# Side-chain replacements in a minibinder against UPF0237 protein lin0537

The target, UPF0237 protein lin0537, has the sequence: MRAVLTVIGKDNVGIVAGVSNKLAELNINIVDVSQTIMDGYFTMMMMCDISQITKEFDEVKTELTGKGEELQVKIHIQREEIFNAMHKL

The starting design, a 92-residue minibinder, has the sequence: SPREHWFRFLVLFALEMLEQFADEFSDEALQKIEEIKEALEDPGVSPEEIIEMYDELMEAMRGASKMVRYFAQFLRQELIKALRRVQRERAQ

Folding the sequences together gives this model.
């Protein structure tokens, strides 16, 4: 079960460490990472395996949003399955 | 194809991320987002055509903040990686 997570905001110390630690607390495995800094803005995309989460996904989203506020960045996560309706079954 | 499915998912994900900054967008940019969403549902629209539409969206976002424009550029780089995987699959 896959999800995509993005982080955007002004670059500051500890963004990757903070996001990664929060994901570990939520039992979310990081499968792939793409990251860059553009003119002092931090941008990152992570492919995540959420098969081991024990909380409801909406609670996971809330916790990640709260972590983003602490790190002064915007964190968003969305499940791949929410987009499965776009493809014929 | 699994590669084309993933590409289209990433495009939709990118549009949803950009919509979080809709307050910065002209009506032109908002209309382009809706046009791309419609194109994603049409299997007759190729991944290459979808990227062209995304570039039109980025042009329509010229009035957005630097942060949002750089974010759109970062997302484009990820979409291009996914597109290249679709193209390599076709060549095999």
């Amino acid at each position: 079960m896959r999800a995509v997570l993005t982080v955007i905001g002004k670059d500051n110390v500890g963004i990757v460490a903070g996001v990664s630690n929060k994901l570990a607390e939520l039992n979310i495995n990081i499968v792939d990472v793409s990251q860059t800094i553009m003119d002092g803005y931090f941008t990152m995309m992570m492919m995540c395996d959420i098969s081991q989460i024990t909380k409801e996904f909406d609670e996971v989203k809330t916790e990640l949003t709260g972590k983003g506020e602490e790190l002064q960045v915007k964190i968003h996560i969305q499940r791949e399955e929410i987009f499965n309706a776009m493809h014929k079954l | 194809s699994p590669r084309e499915h993933w590409f289209r998912f990433l495009v939709l994900f990118a549009l949803e991320m950009l919509e979080q900054f809709a307050d910065e967008f002209s009506d032109e940019a908002l209309q382009k987002i809706e046009e791309i969403k419609e194109a994603l549902e049409d299997p007759g629209v190729s991944p290459e055509e979808i990227i062209e539409m995304y570039d039109e969206l980025m042009e329509a976002m010229r009035g957005a903040s630097k942060m949002v424009r750089y974010f759109a550029q970062f997302l484009r780089q990820e979409l291009i990686k996914a597109l290249r995987r679709v193209q390599r699959e076709r060549a095999q």

The site spans the target's β-strands and an adjoining helix. Binder helix 1 lies against target Val4, Thr6, His76 and Gln78 on the strands and Phe83, Met86 and His87 on the helix. Binder helix 4 covers target Ile8, Met38, Tyr41 and Met45, with Ser34 and Asp39 offering polar partners. All structures and outcomes here are a model's predictions, not laboratory measurements.

## Round 1: p.Leu12Phe

With p.Leu12Phe in helix 1, the design is predicted to bind better than the start, and the replacement is kept. Leucine touches target Phe83 and Met86, while phenylalanine also reaches His87, suggesting that a broad ring suits this partly aromatic surface. Nearby, binder Glu16 gains a hydrogen bond to target His76.

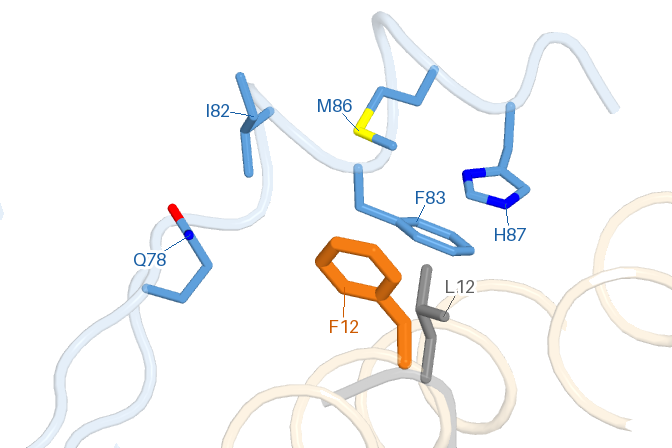
The p.Leu12Phe replacement, with the old side chain in gray, the new one in orange and target residues, including Phe83, Met86 and His87, in blue. The close-ups each come from a single predicted structure, whose polar contacts are dashed; the text goes by what most predictions agree on, which may be fewer bonds.

## Round 2: p.Glu16Asn

The helix 1 replacement p.Glu16Asn leaves the prediction about level with the best design so far and is not retained. Glutamate hydrogen-bonds to target His76 and Gln78, whereas the shorter, neutral asparagine reaches only Gln78. The bond to His76 therefore appears dispensable.

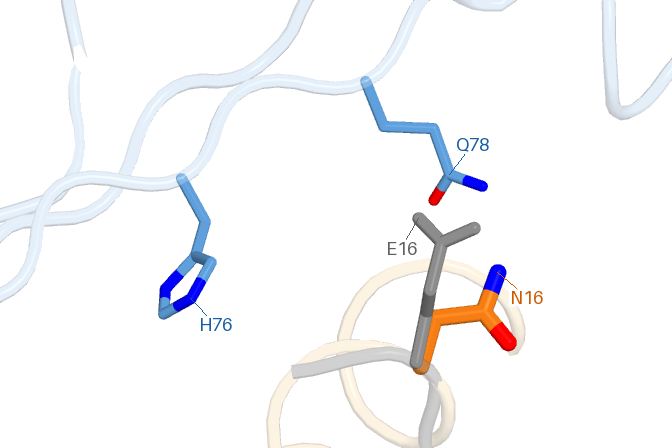
The p.Glu16Asn replacement beside target His76 and Gln78.

## Round 3: p.Pro43Leu

In a binder loop, p.Pro43Leu has little predicted effect, so proline stays. Both side chains rest against Leu89 at the target's C-terminus, and one nonpolar contact seems to serve as well as the other.

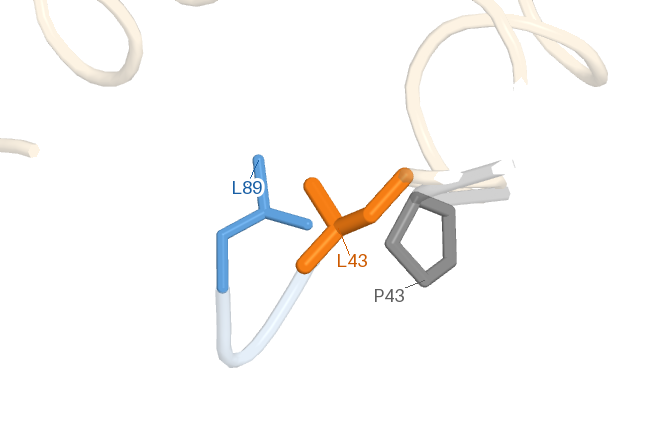
The p.Pro43Leu replacement beside target Leu89.

## Round 4: p.Phe12Lys and p.Tyr70Glu

Combining p.Phe12Lys in helix 1 with p.Tyr70Glu in helix 4 gives a design expected to be a far weaker binder, and both are discarded. Lysine gives up the ring's contacts with target Phe83, Met86 and His87 and finds no stable partner. Glutamate keeps target Met38 but loses Tyr41 and Asp39, whose negative charge may repel it. Trading aromatic packing for charge probably explains the decline, though the share of each replacement is unknown.

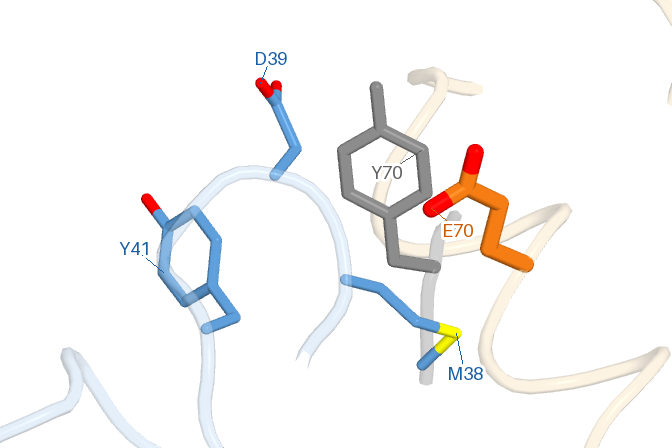
The p.Tyr70Glu replacement with target Met38, Asp39 and Tyr41.

## Round 5: p.Phe13Val

The helix 1 variant p.Phe13Val comes out ahead in the prediction and becomes the best design so far. Phenylalanine spreads across target Val4, Leu5, Thr6, Met45, His76 and Gln78, while valine touches only Val4. Binder Phe12, however, now reaches target Gln78, and binder Phe21 reaches target Ile8. The rigid ring may have been crowding the strands and keeping its neighbors from settling.

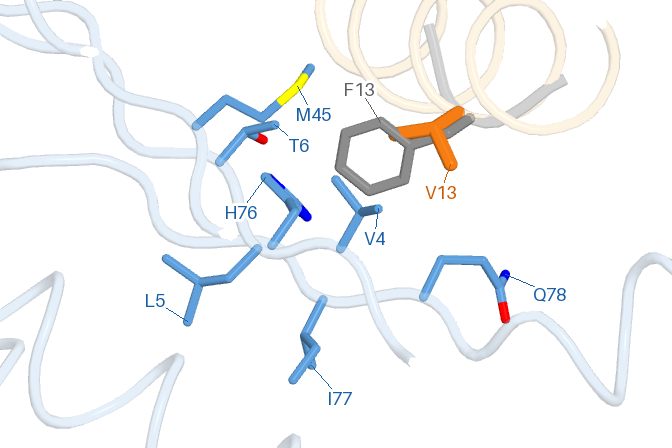
The p.Phe13Val replacement among target Val4, Thr6, Met45, His76 and Gln78.

## Round 6: p.Val13Lys and p.Leu75Ala

Together, p.Val13Lys in helix 1 and p.Leu75Ala in helix 4 are predicted to be roughly neutral, and neither is kept. Lysine retains target Val4, extends along His76, Ile77 and Gln78, and hydrogen-bonds to Thr6 and His76. Alanine loses leucine's marginal contact with target Met45. The new bonds may only repay the cost of partly burying a charge, or the two replacements may offset each other.

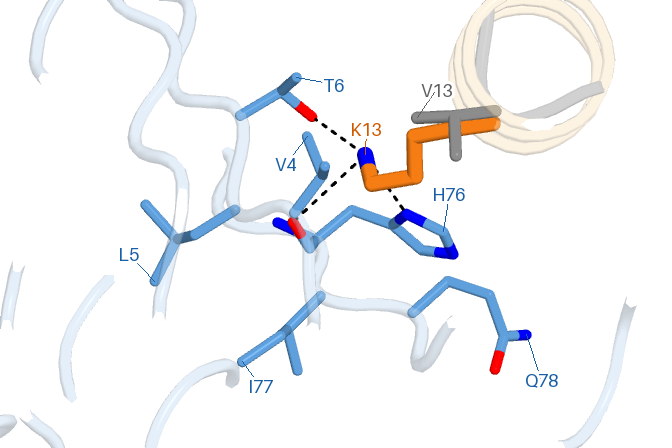
The p.Val13Lys replacement with target Val4, Thr6, His76, Ile77 and Gln78.

## Round 7: p.Met67Trp

The predicted effect of p.Met67Trp in helix 4 is negative, and methionine remains. Its flexible chain fits against target Ile8, Gly9 and Tyr41. Tryptophan loses Gly9, and binder Gln73 parts from target Met38, which suggests that the bulky indole cannot sit as close to the strands.

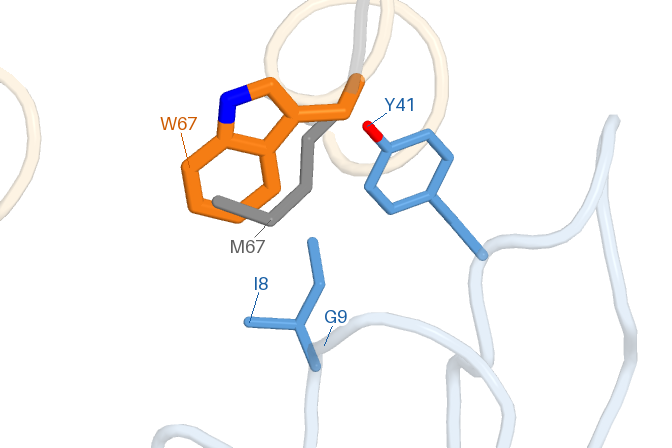
The p.Met67Trp replacement against target Ile8, Gly9 and Tyr41.

## Round 8: p.Gln20Glu and p.Tyr70Phe

A design carrying p.Gln20Glu in helix 1 and p.Tyr70Phe in helix 4 is predicted to bind about as well as the best so far and is set aside. Binder position 20 exchanges a hydrogen bond to target His76 for a salt bridge with Lys74. Phenylalanine preserves tyrosine's contacts with target Met38, Asp39 and Tyr41, so the hydroxyl seems to add little.

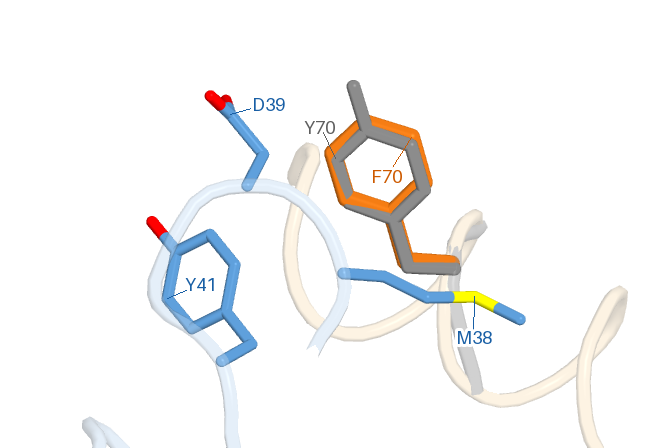
The p.Tyr70Phe replacement with target Met38, Asp39 and Tyr41.

## Round 9: p.Phe12Leu and p.Lys66Asp

The prediction hardly moves with p.Phe12Leu in helix 1 and p.Lys66Asp in helix 4, and neither is carried forward. Leucine holds target Phe83 but loses Gln78, Met86 and His87. Lysine only grazes target Asp39 and Tyr41, while aspartate puts a like charge near Asp39. Both changes look unfavorable, so the contacts do not explain the result; the advantage of binder Phe12 may depend on its surroundings.

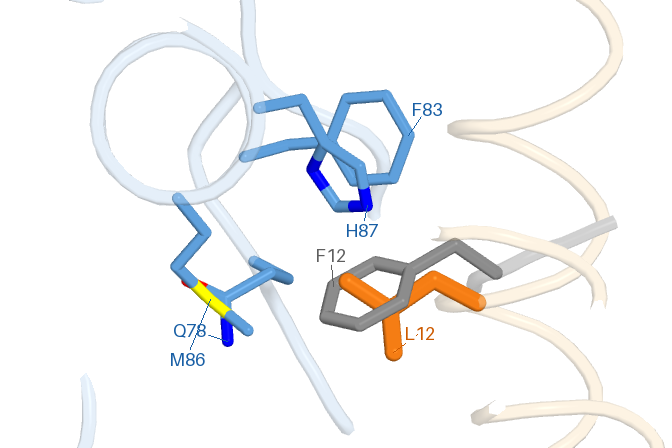
The p.Phe12Leu replacement beside target Gln78, Phe83, Met86 and His87.

## Round 10: p.Leu10Phe and p.Phe74Leu

With p.Leu10Phe in helix 1 and p.Phe74Leu in helix 4, the design is far less likely to bind, by the model, and the pair is rejected. Binder position 10 goes from brushing target Val4 and Met45 to resting on both and on Met47. At binder position 74, leucine keeps target Thr36, Met38 and Thr43 and adds Tyr41, but loses Ser34, Met44 and Met45. Poorer coverage of these strands, crowding at position 10, or both could be responsible.

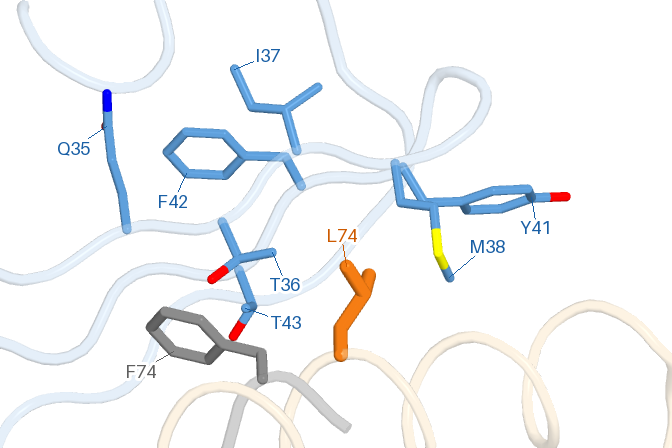
The p.Phe74Leu replacement over target Thr36, Met38, Tyr41 and Thr43.

## Round 11: p.Phe9Tyr

In helix 1, p.Phe9Tyr comes out about even in the prediction, and phenylalanine stays. Either ring lies against target Val4, Arg79, Glu80 and Phe83, and tyrosine adds hydrogen bonds to the backbone of Val4, Gln78 and Glu80. These may merely replace bonds otherwise made with water.

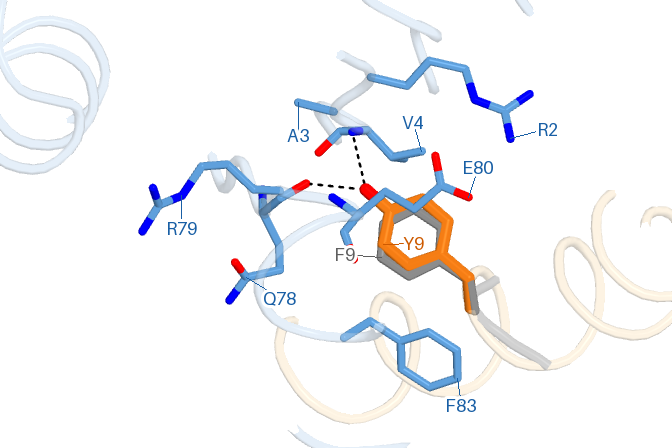
The p.Phe9Tyr replacement among target Val4, Gln78, Arg79, Glu80 and Phe83.

## Round 12: p.Phe9Ile and p.Phe21Val

The helix 1 pair p.Phe9Ile and p.Phe21Val yields a design predicted to bind worse, which is dropped. Isoleucine retains target Glu80 and Phe83 but no longer reaches Val4, Gln78 or Arg79. Valine keeps the same partners as the ring it replaces, target Ile8 and Lys74. Binder position 9 is thus the likelier cause, although this replacement is not tested alone.

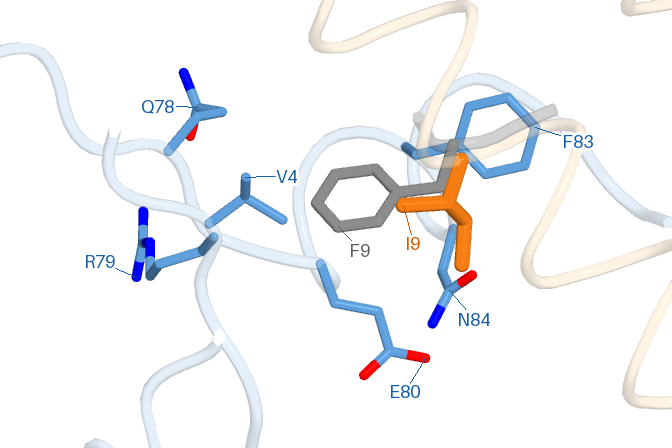
The p.Phe9Ile replacement with target Val4, Gln78, Arg79, Glu80 and Phe83.

## Round 13: p.Leu10Phe and p.Leu40Val

Pairing p.Leu10Phe in helix 1 with p.Leu40Val in helix 2 puts the design behind in the prediction, so both leucines remain. Phenylalanine presses against target Val4 and Met47, where leucine only skims Val4 and Met45. Valine meets target Phe83 in place of faint contacts with His87 and Leu89. Both designs containing binder Phe10 fare worse, hinting at excess bulk, but each carries a second replacement.

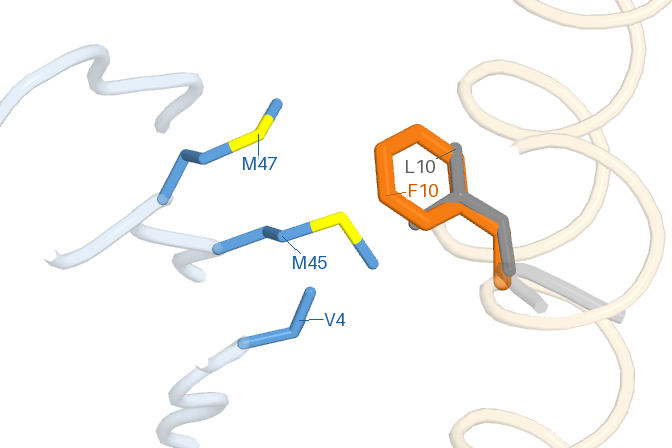
The p.Leu10Phe replacement near target Val4, Met45 and Met47.

## Round 14: p.Phe21Glu

Predicted binding is essentially unchanged by p.Phe21Glu in helix 1, which is not adopted. Glutamate loses the ring's contact with target Ile8 but stays against Lys74, forming a salt bridge to it and a hydrogen bond to His76. Polar interactions apparently can substitute for nonpolar packing here.

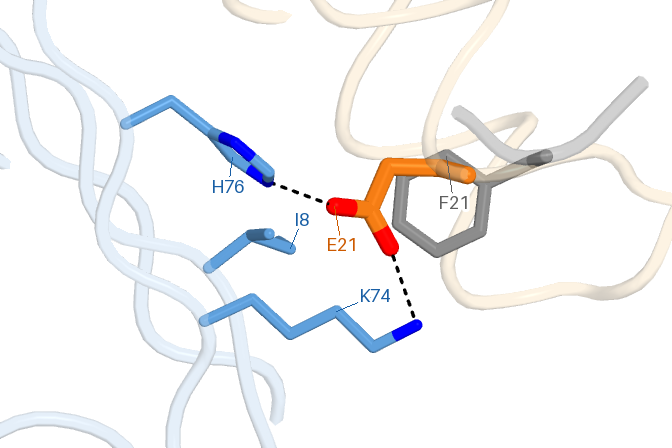
The p.Phe21Glu replacement beside target Ile8, Lys74 and His76.

## Round 15: p.Arg8Ser

The helix 1 replacement p.Arg8Ser makes no clear difference to the prediction, and arginine is retained. Serine still touches target Phe83, so neither the length nor the charge of arginine seems necessary.

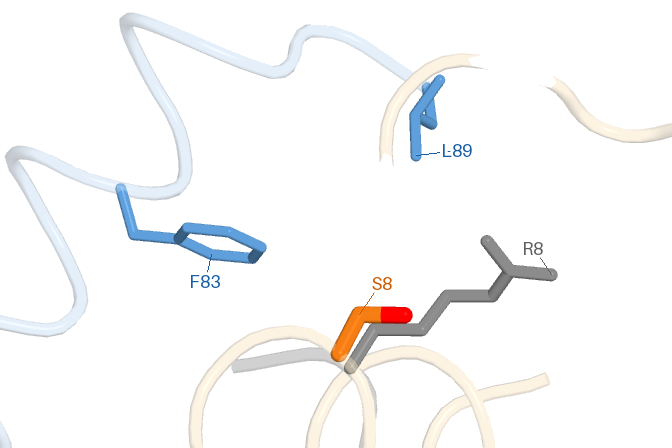
The p.Arg8Ser replacement with target Phe83 and Leu89.

## Round 16: p.Glu41Phe and p.Phe71Gly

With p.Glu41Phe in helix 2 and p.Phe71Gly in helix 4, the design is expected to be a stronger binder, and both are carried forward. Glutamate touches only target His87, whereas phenylalanine also covers Phe83 and Met86. Glycine gives up the old ring's packing against target Thr6 and Ile8, leaving only glancing contact with Ile8 and Thr43.

Elsewhere, binder Met17 gains target Val7 and Ile75, and binder Leu10 gains target Met47, while binder Phe74 loses target Met38 and Met45. Removing the ring may let helix 1 sit closer, but this round cannot separate the two replacements.

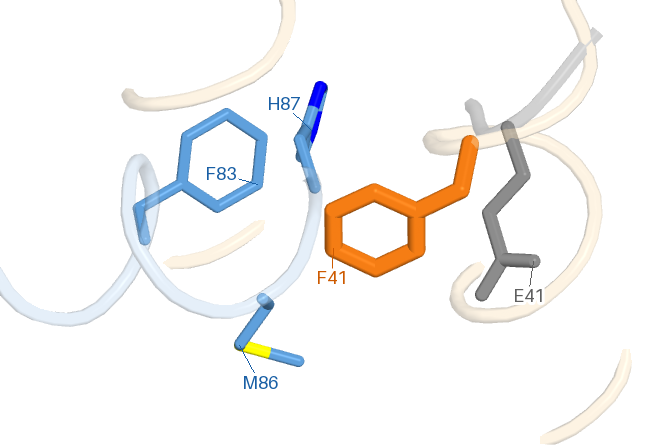
The p.Glu41Phe replacement against target Phe83, Met86 and His87.

## Round 17: p.Phe41Lys

The predicted effect of p.Phe41Lys in helix 2 is about neutral, and phenylalanine stays. Lysine keeps target His87 but loses Phe83 and Met86. That tolerance suggests, indirectly, that the preceding gain owes more to binder Gly71 than to Phe41.

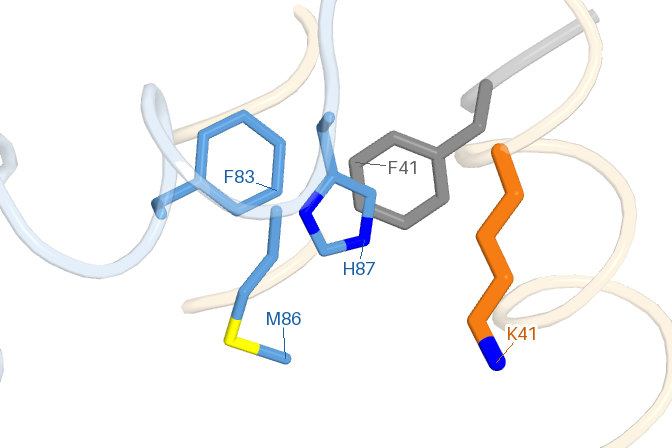
The p.Phe41Lys replacement against target Phe83, Met86 and His87.

## The design with p.Leu12Phe, p.Phe13Val, p.Glu41Phe and p.Phe71Gly

The best design overall comes from round 16. It is predicted to bind far better than the start, and its interface is modelled with confidence.

Its sequence is: SPREHWFRFLVFVALEMLEQFADEFSDEALQKIEEIKEALFDPGVSPEEIIEMYDELMEAMRGASKMVRYGAQFLRQELIKALRRVQRERAQ

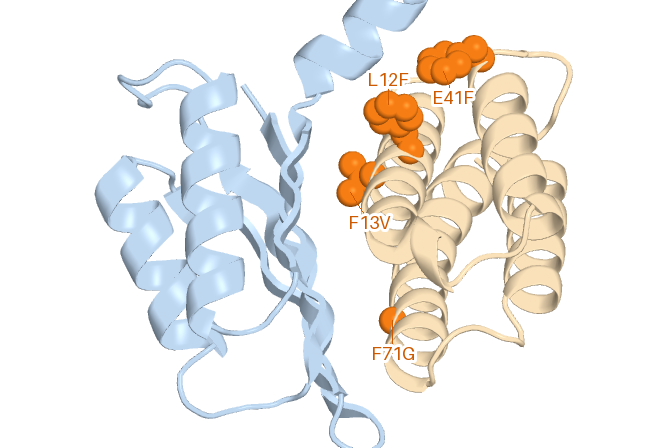
The final complex, with the target in pale blue, the binder in pale orange and side chains that differ from the start as orange spheres.

## What the target wants from a binder

The predictions favor a largely nonpolar interface carried by binder helices 1 and 4. In helix 1, they favor an aromatic ring at position 9, spanning target Val4 and Phe83, and less consistently one at position 12, against the target helix. In helix 4, they favor flexible Met67 over tryptophan, accept tyrosine or phenylalanine at position 70, and probably prefer Phe74 across the target strands. Binder Trp6 and Met17 also make broad contacts but are never varied.

Near target Val4, Thr6 and Ile8, less bulk appears preferable: valine at binder position 13, probably glycine at 71, and probably leucine rather than phenylalanine at 10. Binder positions 8, 16, 20, 21, 41 and 43 tolerate the alternatives tried, and added hydrogen bonds or salt bridges bring no clear benefit of their own. The predictions argue most strongly against placing charges at binder positions 12 and 70 together, and against enlarging position 10 while shrinking position 74.